# Nanobody against RimI from Allokutzneria: what made the interface better or worse

Target, the ribosomal protein S18 acetylase RimI (possibly one domain of it): MDIRRAGPDDWEQYRDIRLAALAEAPYAFGSTLAREQPFTETQWRDRLSRGATFLGYLSGTACALASGTSSHELVSVWAAPSARGTGLAAAVVEAVLAWAAPSPMTMWVAEDNTAAIRFYVRLGFSFTGDRAPLPSDPSRHELSMRRSPPASS

Starting nanobody (VHH): EVQLQASGGGFVQPGGSLRLSCAASGSLDDVANIGWFRQAPGKEREFVSAINVDDGSISYYADSVKGRFTISRDNSKNTVYLQMNSLRAEDTATYYCAPIFYRRGKRLDDYWGQGTQVTVSS

A model of the two together, with the target as the first chain:
Amino acid sequence: MDIRRAGPDDWEQYRDIRLAALAEAPYAFGSTLAREQPFTETQWRDRLSRGATFLGYLSGTACALASGTSSHELVSVWAAPSARGTGLAAAVVEAVLAWAAPSPMTMWVAEDNTAAIRFYVRLGFSFTGDRAPLPSDPSRHELSMRRSPPASS
Amino acid sequence: EVQLQASGGGFVQPGGSLRLSCAASGSLDDVANIGWFRQAPGKEREFVSAINVDDGSISYYADSVKGRFTISRDNSKNTVYLQMNSLRAEDTATYYCAPIFYRRGKRLDDYWGQGTQVTVSS
């Protein structure tokens, strides 16, 4: 498997995997497919010019992504069903963590998404105590998690 | 920066009705939904209803208020309304309106103004 940082010139590939993620897992994100499907080339390029976005590849096909914002928030974490259980999701998140080091990383996870919570706990995230409405469905809630760099690293 | 102001609370008997208003000022560009929340004394703030800023036909309700409350928006006045019908004693609370942002991590406490008191008592 291969992990690469995406830049603005990768916007078509990023758009395609981002829209696939929103279609496949709509409640895993604050945004929606309907909101982002009409985005222009300029909007996609602009998103990639901020923070850092990493794409994960199996056999030359992008099938996982994760991004870190300039404020060191982990966002846009997704792996295609075909890439689950391969370690690719963990690898793209670890690339974001390495990019942000030595800064702590924060993120939000839907409170009823037990599998995602277990995944982030394995990567060293723990709950902060903050809770907010999920933007894609405000009747549901999301929990904040944070990972501080390991003291021995 | 967006600011929201709730108003329209009052005293009402069980079975009565009230209409709350949430006036918005500032930019809504980063706002996914405008939401109503309520807090009774000694209880945690809870979600009541929300309306999508980009598509006002999309709305959300807590199970406890479905069928009794209706959220709506007047884009020309930049105002969100919560019509509360068939009010019950358990609806007694301070009601707040707040923005729910697309960008995650923004705390609701930073954007709430003064609430408006709704008291349902016989």
């Amino acid at each position: 498997m291969d992990i690469r940082r995406a830049g603005p010139d990768d916007w078509e590939q990023y758009r395609d995997i981002r829209l696939a993620a929103l279609a496949e897992a709509p409640y895993a994100f604050g945004s929606t497919l309907a909101r982002e499907q009409p985005f222009t080339e300029t909007q996609w390029r602009d998103r990639l010019s901020r923070g850092a976005t990493f794409l994960g590849y199996l056999s030359g096909t992008a099938c996982a992504l994760a991004s870190g914002t300039s404020s060191h928030e982990l966002v846009s974490v997704w792996a295609a069903p075909s890439a689950r259980g391969t370690g690719l999701a963990a690898a793209v998140v670890e690339a974001v963590l390495a990019w942000a080091a030595p800064s702590p990383m924060t993120m939000w996870v839907a409170e009823d998404n037990t599998a995602a919570i277990r995944f982030y706990v394995r990567l060293g995230f723990s709950f902060t105590g903050d809770r907010a409405p999920l933007p894609s469905d405000p009747s549901r809630h999301e929990l904040s998690m944070r990972r501080s760099p390991p003291a021995s690293s | 920066e967006v600011q929201l102001q709730a108003s329209g609370g009052g005293f009402v008997q069980p079975g009565g009705s009230l209409r709350l208003s949430c006036a918005a000022s500032g930019s809504l560009d980063d706002v996914a939904n405008i939401g109503w929340f309520r807090q009774a004394p000694g209880k945690e703030r809870e979600f009541v209803s929300a309306i999508n800023v980009d598509d006002g036909s999309i709305s959300y309700y807590a199970d406890s208020v479905k069928g009794r409350f209706t959220i709506s928006r007047d884009n020309s006045k930049n105002t969100v309304y919560l019509q509360m019908n068939s009010l019950r004693a358990e609806d007694t609370a301070t009601y707040y309106c707040a923005p729910i942002f697309y960008r995650r991590g923004k705390r609701l406490d930073d954007y709430w103004g003064q609430g408006t008191q709704v008291t349902v008592s016989s």

## The site

Nobody measured anything here: the complexes were predicted structures, and each call on binding came from how good the model judged the interface to be. Nanobody residues are numbered straight along the chain, not by an antibody scheme.

The starting binder sat on a proline-rich stretch of the target. Its Ile100 in CDR3 packed on the target's Pro135 and Pro138, Leu108 and framework Phe37 packed on Pro133, and framework Phe47 and Tyr60 covered the Pro138 end. Asn33 in CDR1 hydrogen-bonded through its side chain to the backbone of Pro135. Further along CDR3, Tyr102 packed on Ser31 and Arg35, while Arg104 lay against Trp108 and paired with Glu142.

Each mutant below was built on the best design so far, "the parent", and replaced it only if predicted to bind better.

## CDR3 over the prolines

The first mutant combined I100G, R104K and L108P, all in CDR3. Together they rendered the binder less potent at binding the target, by the model's prediction, so the parent stayed. Ile100 had packed on Pro135 and Pro138, Leu108 on Pro133, and Arg104 had paired with Glu142. The new pose was too uncertain to read contacts from. One plausible factor is that Gly100 has no side chain to cover the prolines.

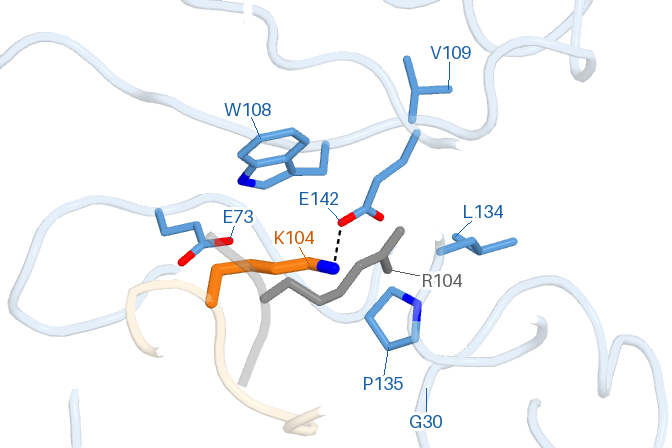
R104K in close-up, with the old side chain gray, the new one orange and target residues including Trp108, Pro135 and Glu142 blue. Only one of the repeated predictions is pictured each time, with dashes for its possible hydrogen bonds; some don't hold up in repeat predictions, and the text doesn't count them.

Next came A50Y in CDR2 with G105S in CDR3. For this double mutant, the interface was predicted to bind worse, and the parent was kept. Ala50 had packed on the target's Pro138, and Gly105 had only grazed Glu73 and Trp108. The model could not place the mutant reliably. Tyr is far larger than Ala, so it may have crowded Pro138, but the two mutations were not separated.

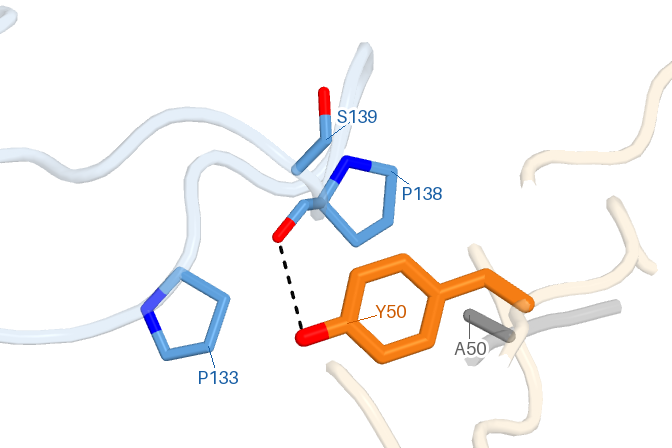
A50Y in close-up, with the target's Pro133, Pro138 and Ser139.

The third mutant carried N33K in CDR1 plus Y102F and R104E in CDR3. With these in place, the target was predicted to be engaged far better than by the parent, and this became the new parent. Lys33 kept both the hydrogen bond to the Pro135 backbone and the packing on Pro138. Phe102 still packed on Arg35 but no longer on Ser31. The binding pose shifted, and Glu104 now paired with the target's Arg47, although the acidic Glu36 was close by. Arg103 also gained a backbone-to-backbone hydrogen bond with Gly30. Swapping a base for an acid beside Arg47 probably helped, though the three mutations came as a set.

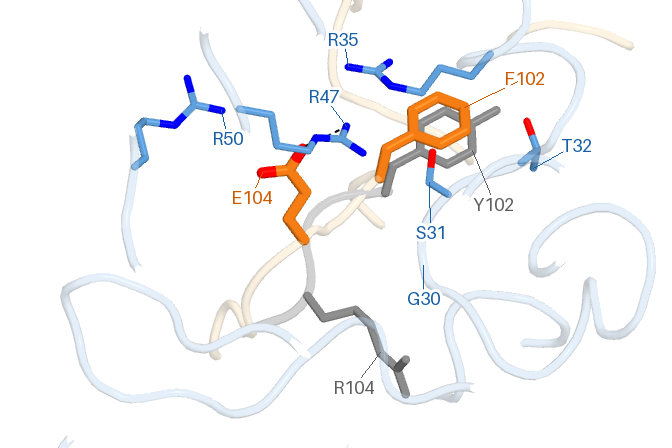
R104E and Y102F in close-up, the old binder laid onto the new pose, with target residues including Ser31, Arg35 and Arg47.

## CDR1 and CDR3 around Arg35 and Arg47

D30T in CDR1 was then joined by I100D and G105V in CDR3. The binder bearing all three was predicted to underperform the parent by a wide margin, and was dropped. Asp30 had formed a salt bridge with the target's Arg35, Ile100 had packed on Pro135 and Pro138, and Gly105 had touched Glu73 and Val75 only lightly. No dependable pose came back. A charged Asp100 is a poor match for prolines, which may be part of the story.

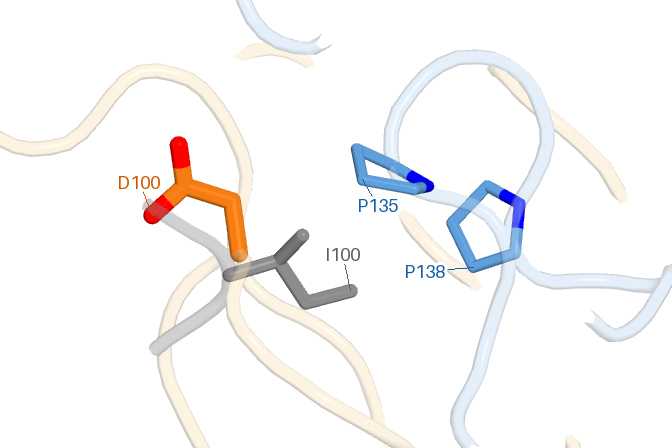
I100D in close-up, laid onto the earlier design's pose, with the target's Pro135 and Pro138.

I100N and E104P, both in CDR3, followed. The model suggested that the pair left affinity for the target far lower than before, so the parent remained. Ile100 had been packing on Pro135 and Pro138, and Glu104 had held its salt bridge with Arg47. The mutant's contacts could not be trusted. Pro104 has no charge to offer Arg47, and Asn100 is polar where Ile was greasy; either could have hurt.

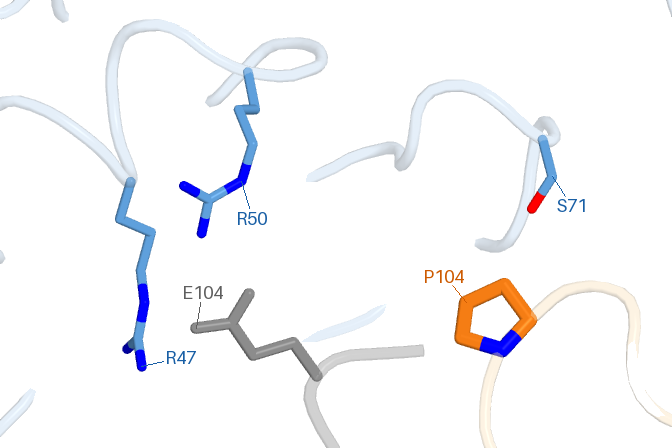
E104P in close-up, laid onto the earlier design's pose, with the target's Arg47, Arg50 and Ser71.

A50T in CDR2 and R103Y in CDR3 were tried together. They rendered the binder much less potent at binding the target, again as a prediction, and the parent held. Ala50 had only brushed Pro138 in this pose. Arg103 had done more: a backbone-to-backbone hydrogen bond with Gly30, packing on Pro135 and a salt bridge with Glu142. The mutant's pose was unreliable, but Tyr103 could not have replaced the charge pairing with Glu142.

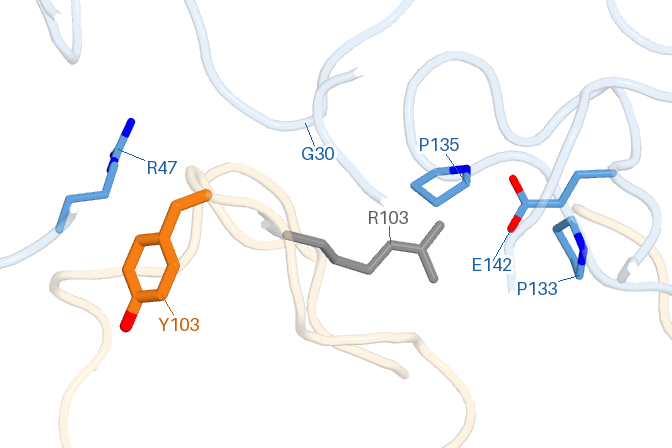
R103Y in close-up, with target residues including Gly30, Pro135 and Glu142.

Four CDR3 mutations came next: I100L, F102R, E104S and K106F. For this variant, the interface with the target was predicted to bind worse, and the parent stayed. Leu100 packed on Pro133 and Pro138 in a shifted pose. Ser104 gave up the Arg47 salt bridge but packed on Trp108 and hydrogen-bonded to Glu142, which the Gly105 backbone also reached. Phe106 barely met Ala132 and Pro133, whereas Lys106 had packed on Trp108. Asp30 lost its salt bridge with Arg35, and Arg103 its backbone bond with Gly30. Arg102 now lay against the target's Arg35, and that like-charge clash is a reasonable suspect.

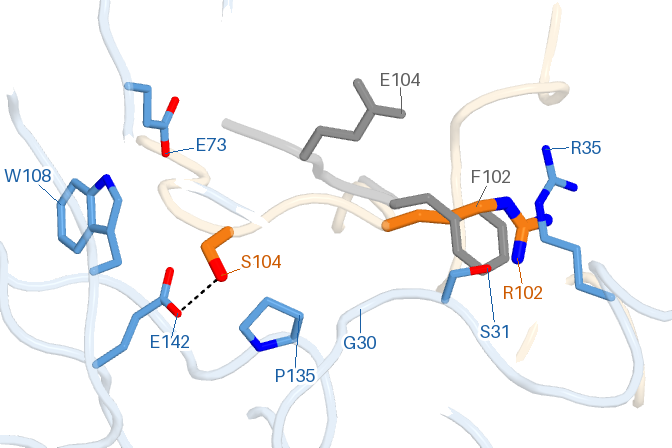
E104S and F102R in close-up, the old binder laid onto the new pose, with target residues including Arg35, Trp108 and Glu142.

K33L in CDR1 was combined with F102L and E104F in CDR3. With them in place, the target was predicted to be engaged far worse than by the parent, which was retained. Lys33 had hydrogen-bonded to the Pro135 backbone, Phe102 had packed on Arg35, and Glu104 had paired with Arg47. The model gave no pose worth interpreting. Leu33 cannot make a side-chain hydrogen bond, so at least that contact was probably lost.

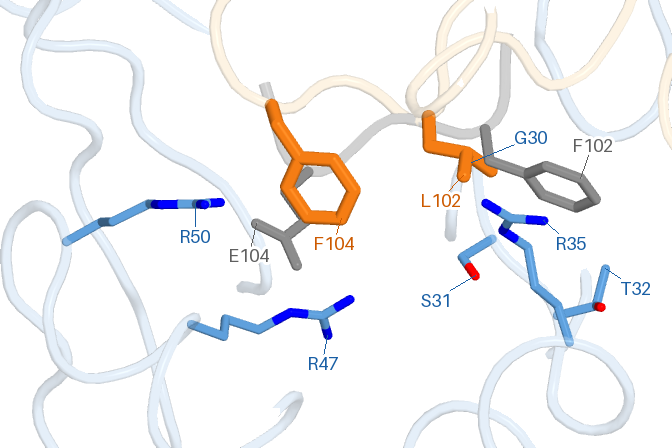
E104F and F102L in close-up, with target residues including Ser31, Arg35 and Arg47.

## The Trp108 side and the ends of the loops

F101K and K106N, both in CDR3, were the next pair. The binder bearing them was predicted to underperform the parent badly, so nothing changed. Phe101 had made only light contact with Gly30 and Pro135, while Lys106 had packed on the target's Trp108. The replacement pose was not reliable. Asn is shorter than Lys and may have covered Trp108 less well.

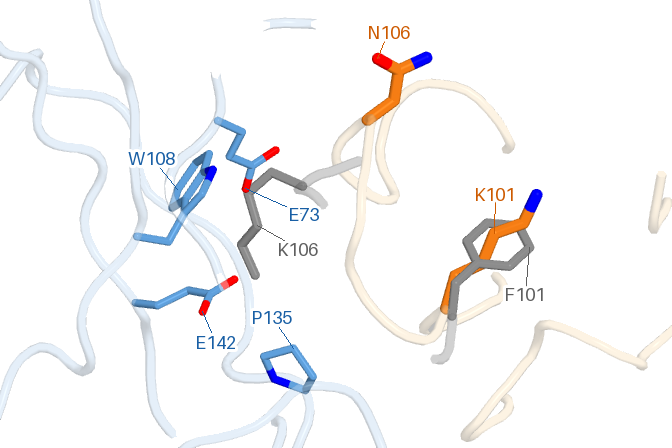
K106N and F101K in close-up, laid onto the earlier design's pose, with the target's Glu73, Trp108, Pro135 and Glu142.

D30Q in CDR1 then arrived with I100T and R103I in CDR3. The model suggested that this trio left affinity for the target far lower than before, and the parent was kept. Asp30 had paired with Arg35, Ile100 had packed on Pro135 and Pro138, and Arg103 had bonded to Gly30 and paired with Glu142. Contacts in the mutant were unclear. Gln30 and Ile103 are both uncharged, so neither salt bridge could have survived.

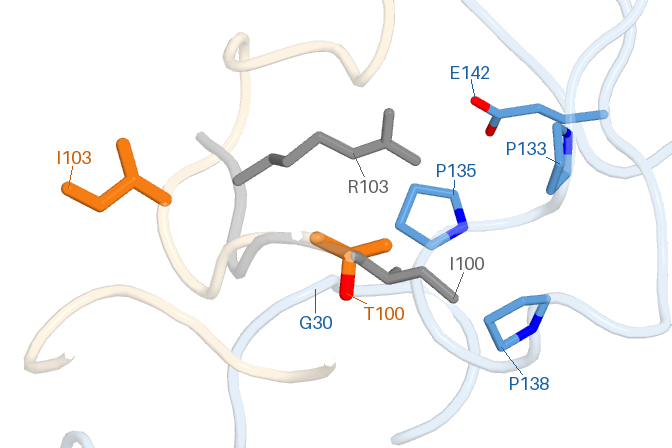
R103I and I100T in close-up, with target residues including Gly30, Pro135, Pro138 and Glu142.

D30N in CDR1 and K106R in CDR3 made a gentler-looking pair. They nonetheless rendered the binder far less potent at binding the target in the prediction, and the parent stayed. Asn30 still hydrogen-bonded to Arg35, but the salt bridge was gone. Arg106 left Trp108 and only skimmed Thr69 and Glu73. Glu104 also moved away from Glu36. Losing the charge at position 30 may have mattered, but the pair leaves that unproven.

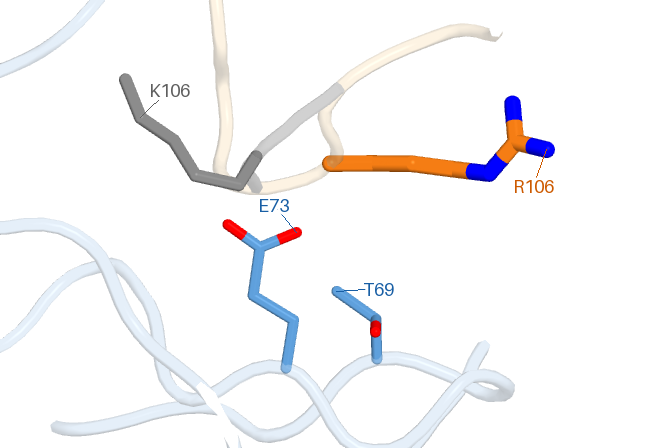
K106R in close-up, the old binder laid onto the new pose, with the target's Thr69 and Glu73.

## The middle of CDR3

I58T in CDR2 was paired with R103S in CDR3. For this double mutant, the interface with the target was predicted to bind better, and it became the new parent. Residue 58 had no steady contact before or after. Ser103 gave up everything Arg103 had done with Gly30, Pro135 and Glu142. In exchange, Asp29 formed a salt bridge with Arg35, Arg107 formed one with Glu73, and Phe102 gained a backbone-to-backbone hydrogen bond with Ser31. Glu104 let go of Arg47 and moved away from Glu36. Perhaps the small Ser103 gave its neighbors room to settle; Tyr and Ile there had been much bulkier.

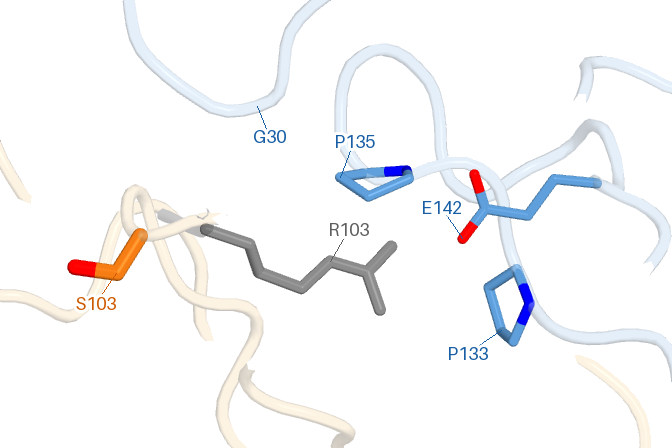
R103S in close-up, with the target's Gly30, Pro133, Pro135 and Glu142.

Four more CDR3 mutations followed: F102Y, K106R, D109S and D110G. With these in place, the target was predicted to be engaged better than by the parent, so they were carried forward. Tyr102 kept the backbone bond to Ser31 and the packing on Ser31 and Arg35. Residues 106, 109 and 110 had no steady contact with the target in either version. The contacts don't explain the gain.

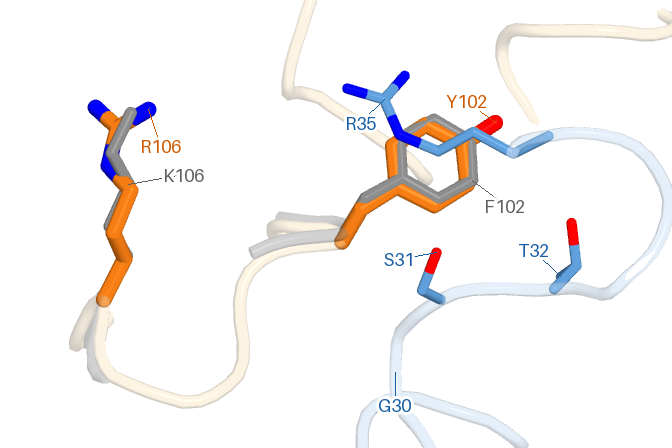
F102Y and K106R in close-up, with the target's Gly30, Ser31, Thr32 and Arg35.

## CDR3 between Arg18 and Glu73

K33N in CDR1 was next combined with F101Y and E104G in CDR3. The binder bearing them was predicted to underperform the parent by a large margin, and was set aside. Asn33 kept the contacts Lys33 had made with Pro135 and Pro138. Glu104 had by now been pairing with the target's Arg18, packing on Val75 and Ser76 and hydrogen-bonding to Ser76; Gly104 had only a backbone hydrogen bond to Trp108. Tyr101 barely touched Pro135. In the shifted pose, Ala32 packed on Pro135, but Asp29 lost Arg35 and Tyr102 lost its backbone bond to Ser31. The contacts can't say which mutation was to blame.

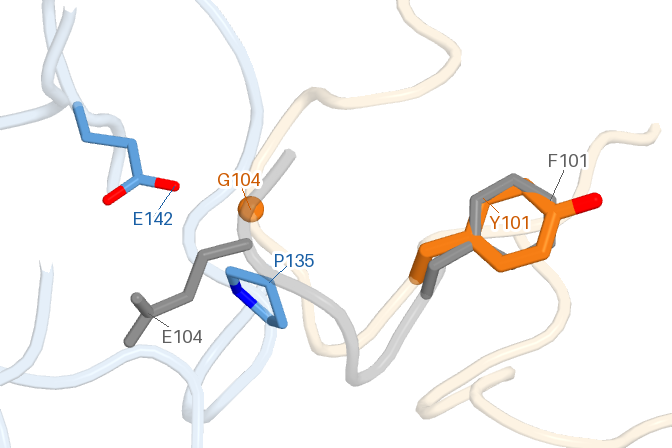
E104G and F101Y in close-up, the old binder laid onto the new pose, with the target's Pro135 and Glu142.

A32G in CDR1 was tried with G105Y in CDR3. The model suggested that the pair left affinity for the target lower than before, and the parent stood. Ala32 had barely touched Gly30, and Gly32 lost even that. Tyr105 packed on Thr69 and Val75, where Gly105 had only grazed Glu73. Yet Asp29 lost its salt bridge with Arg35, and Glu104 its hydrogen bond to the Ser76 backbone. The bulk of Tyr105 may have disturbed its neighbor Glu104.

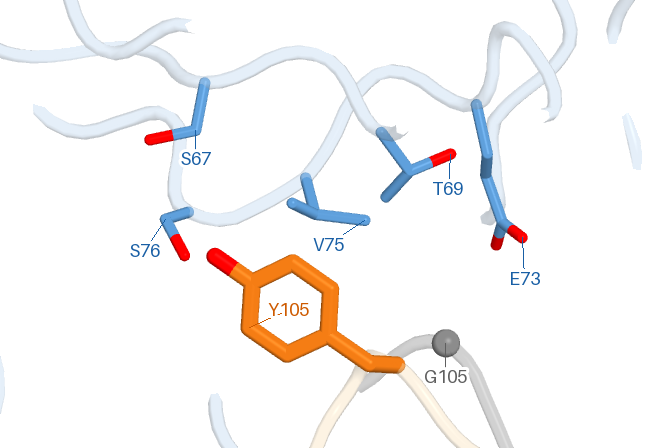
G105Y in close-up, with target residues including Thr69, Glu73, Val75 and Ser76.

A32T in CDR1 joined Y102Q and R107N in CDR3. Together they rendered the binder far less potent at binding the target, as predicted, and the parent was kept. Tyr102 had packed on Ser31 and Arg35, and Arg107 had paired with Glu73. The new pose could not be trusted. Gln102 has no aromatic ring and Asn107 no charge, so both contacts were probably weakened.

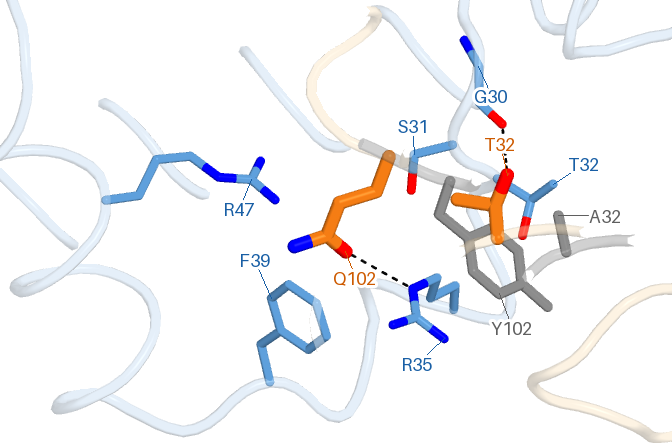
Y102Q and A32T in close-up, with target residues including Ser31, Arg35 and Arg47.

K33N in CDR1 then came with E104S and G105S in CDR3. For this variant, the interface with the target was predicted to bind about the same, so the parent was not replaced. Asn33 again held Pro135 and Pro138. Ser104 lost the Arg18 salt bridge but hydrogen-bonded to Glu73 and, through its backbone, to Trp108. The Ser105 backbone also bonded to Glu73. Ala32, Ile100 and Arg107 picked up packing on Pro135, Pro133 and Ala132, while Asp29 lost Arg35 and Tyr102 its backbone bond to Ser31. Gains and losses seem to have roughly cancelled.

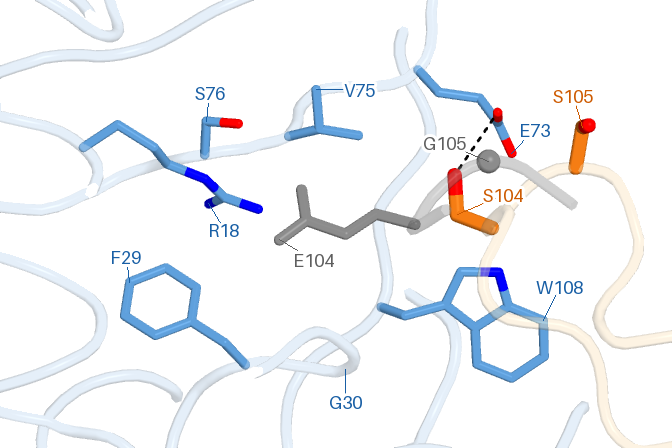
E104S and G105S in close-up, with target residues including Arg18, Glu73, Ser76 and Trp108.

The next mutant held K33N, E104G, G105S and S109Y, the last three in CDR3. With them in place, the target was predicted to be engaged about as well as by the parent, which stayed. Asn33 did its usual job. Gly104 hydrogen-bonded through its backbone to Glu73 and Trp108, and Ser105 did likewise to Glu73. Ile100, Arg107 and Leu108 gained packing on Pro133, Pro135 and Trp108, but Asp29 and Asp30 both lost Arg35. Tyr109 made no steady contact. New backbone bonds may have offset the missing acid.

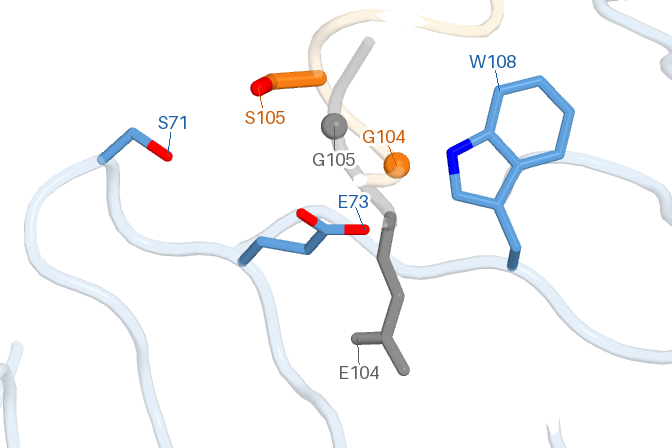
E104G and G105S in close-up, the old binder laid onto the new pose, with the target's Ser71, Glu73 and Trp108.

## The final design

That was the last mutant. The best design overall was the one with F102Y, K106R, D109S and D110G, predicted to bind far better than the start. Relative to the starting sequence it carried N33K, I58T, R103S, R104E, K106R, D109S and D110G, with Tyr102 restored.

Final nanobody: EVQLQASGGGFVQPGGSLRLSCAASGSLDDVAKIGWFRQAPGKEREFVSAINVDDGSTSYYADSVKGRFTISRDNSKNTVYLQMNSLRAEDTATYYCAPIFYSEGRRLSGYWGQGTQVTVSS

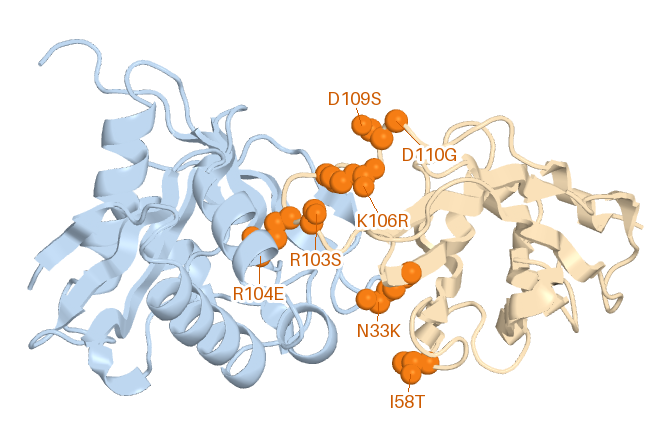
The whole final complex, target pale blue and binder pale orange, with the side chains that differ from the start as orange spheres.

## What this site wants from a binder

The predictions favor a greasy side chain at position 100, over the target's Pro135 and Pro138. Gly, Asp, Asn and Thr all appeared in losing mutants, and so did Leu, though always with other changes. Phe37, Phe47 and Tyr60 extend that cover and were never varied. Position 33 wants a side chain that can hydrogen-bond to the Pro135 backbone; Lys and Asn both managed it.

Around the target's Arg35, the predictions favor acids at 29 and 30 and an aromatic at 102. Avoid a positive charge at 102. At 107, Arg suits Glu73.

Position 104 is less clear-cut. Glu did well near the target's arginines, but Ser and Gly were about as good when Ser105 came along, so the acid helps without being essential. Keep 103 small, and be wary of bulk at 50 and 105. Those last cautions rest on combined mutations, so treat them as leads to test singly.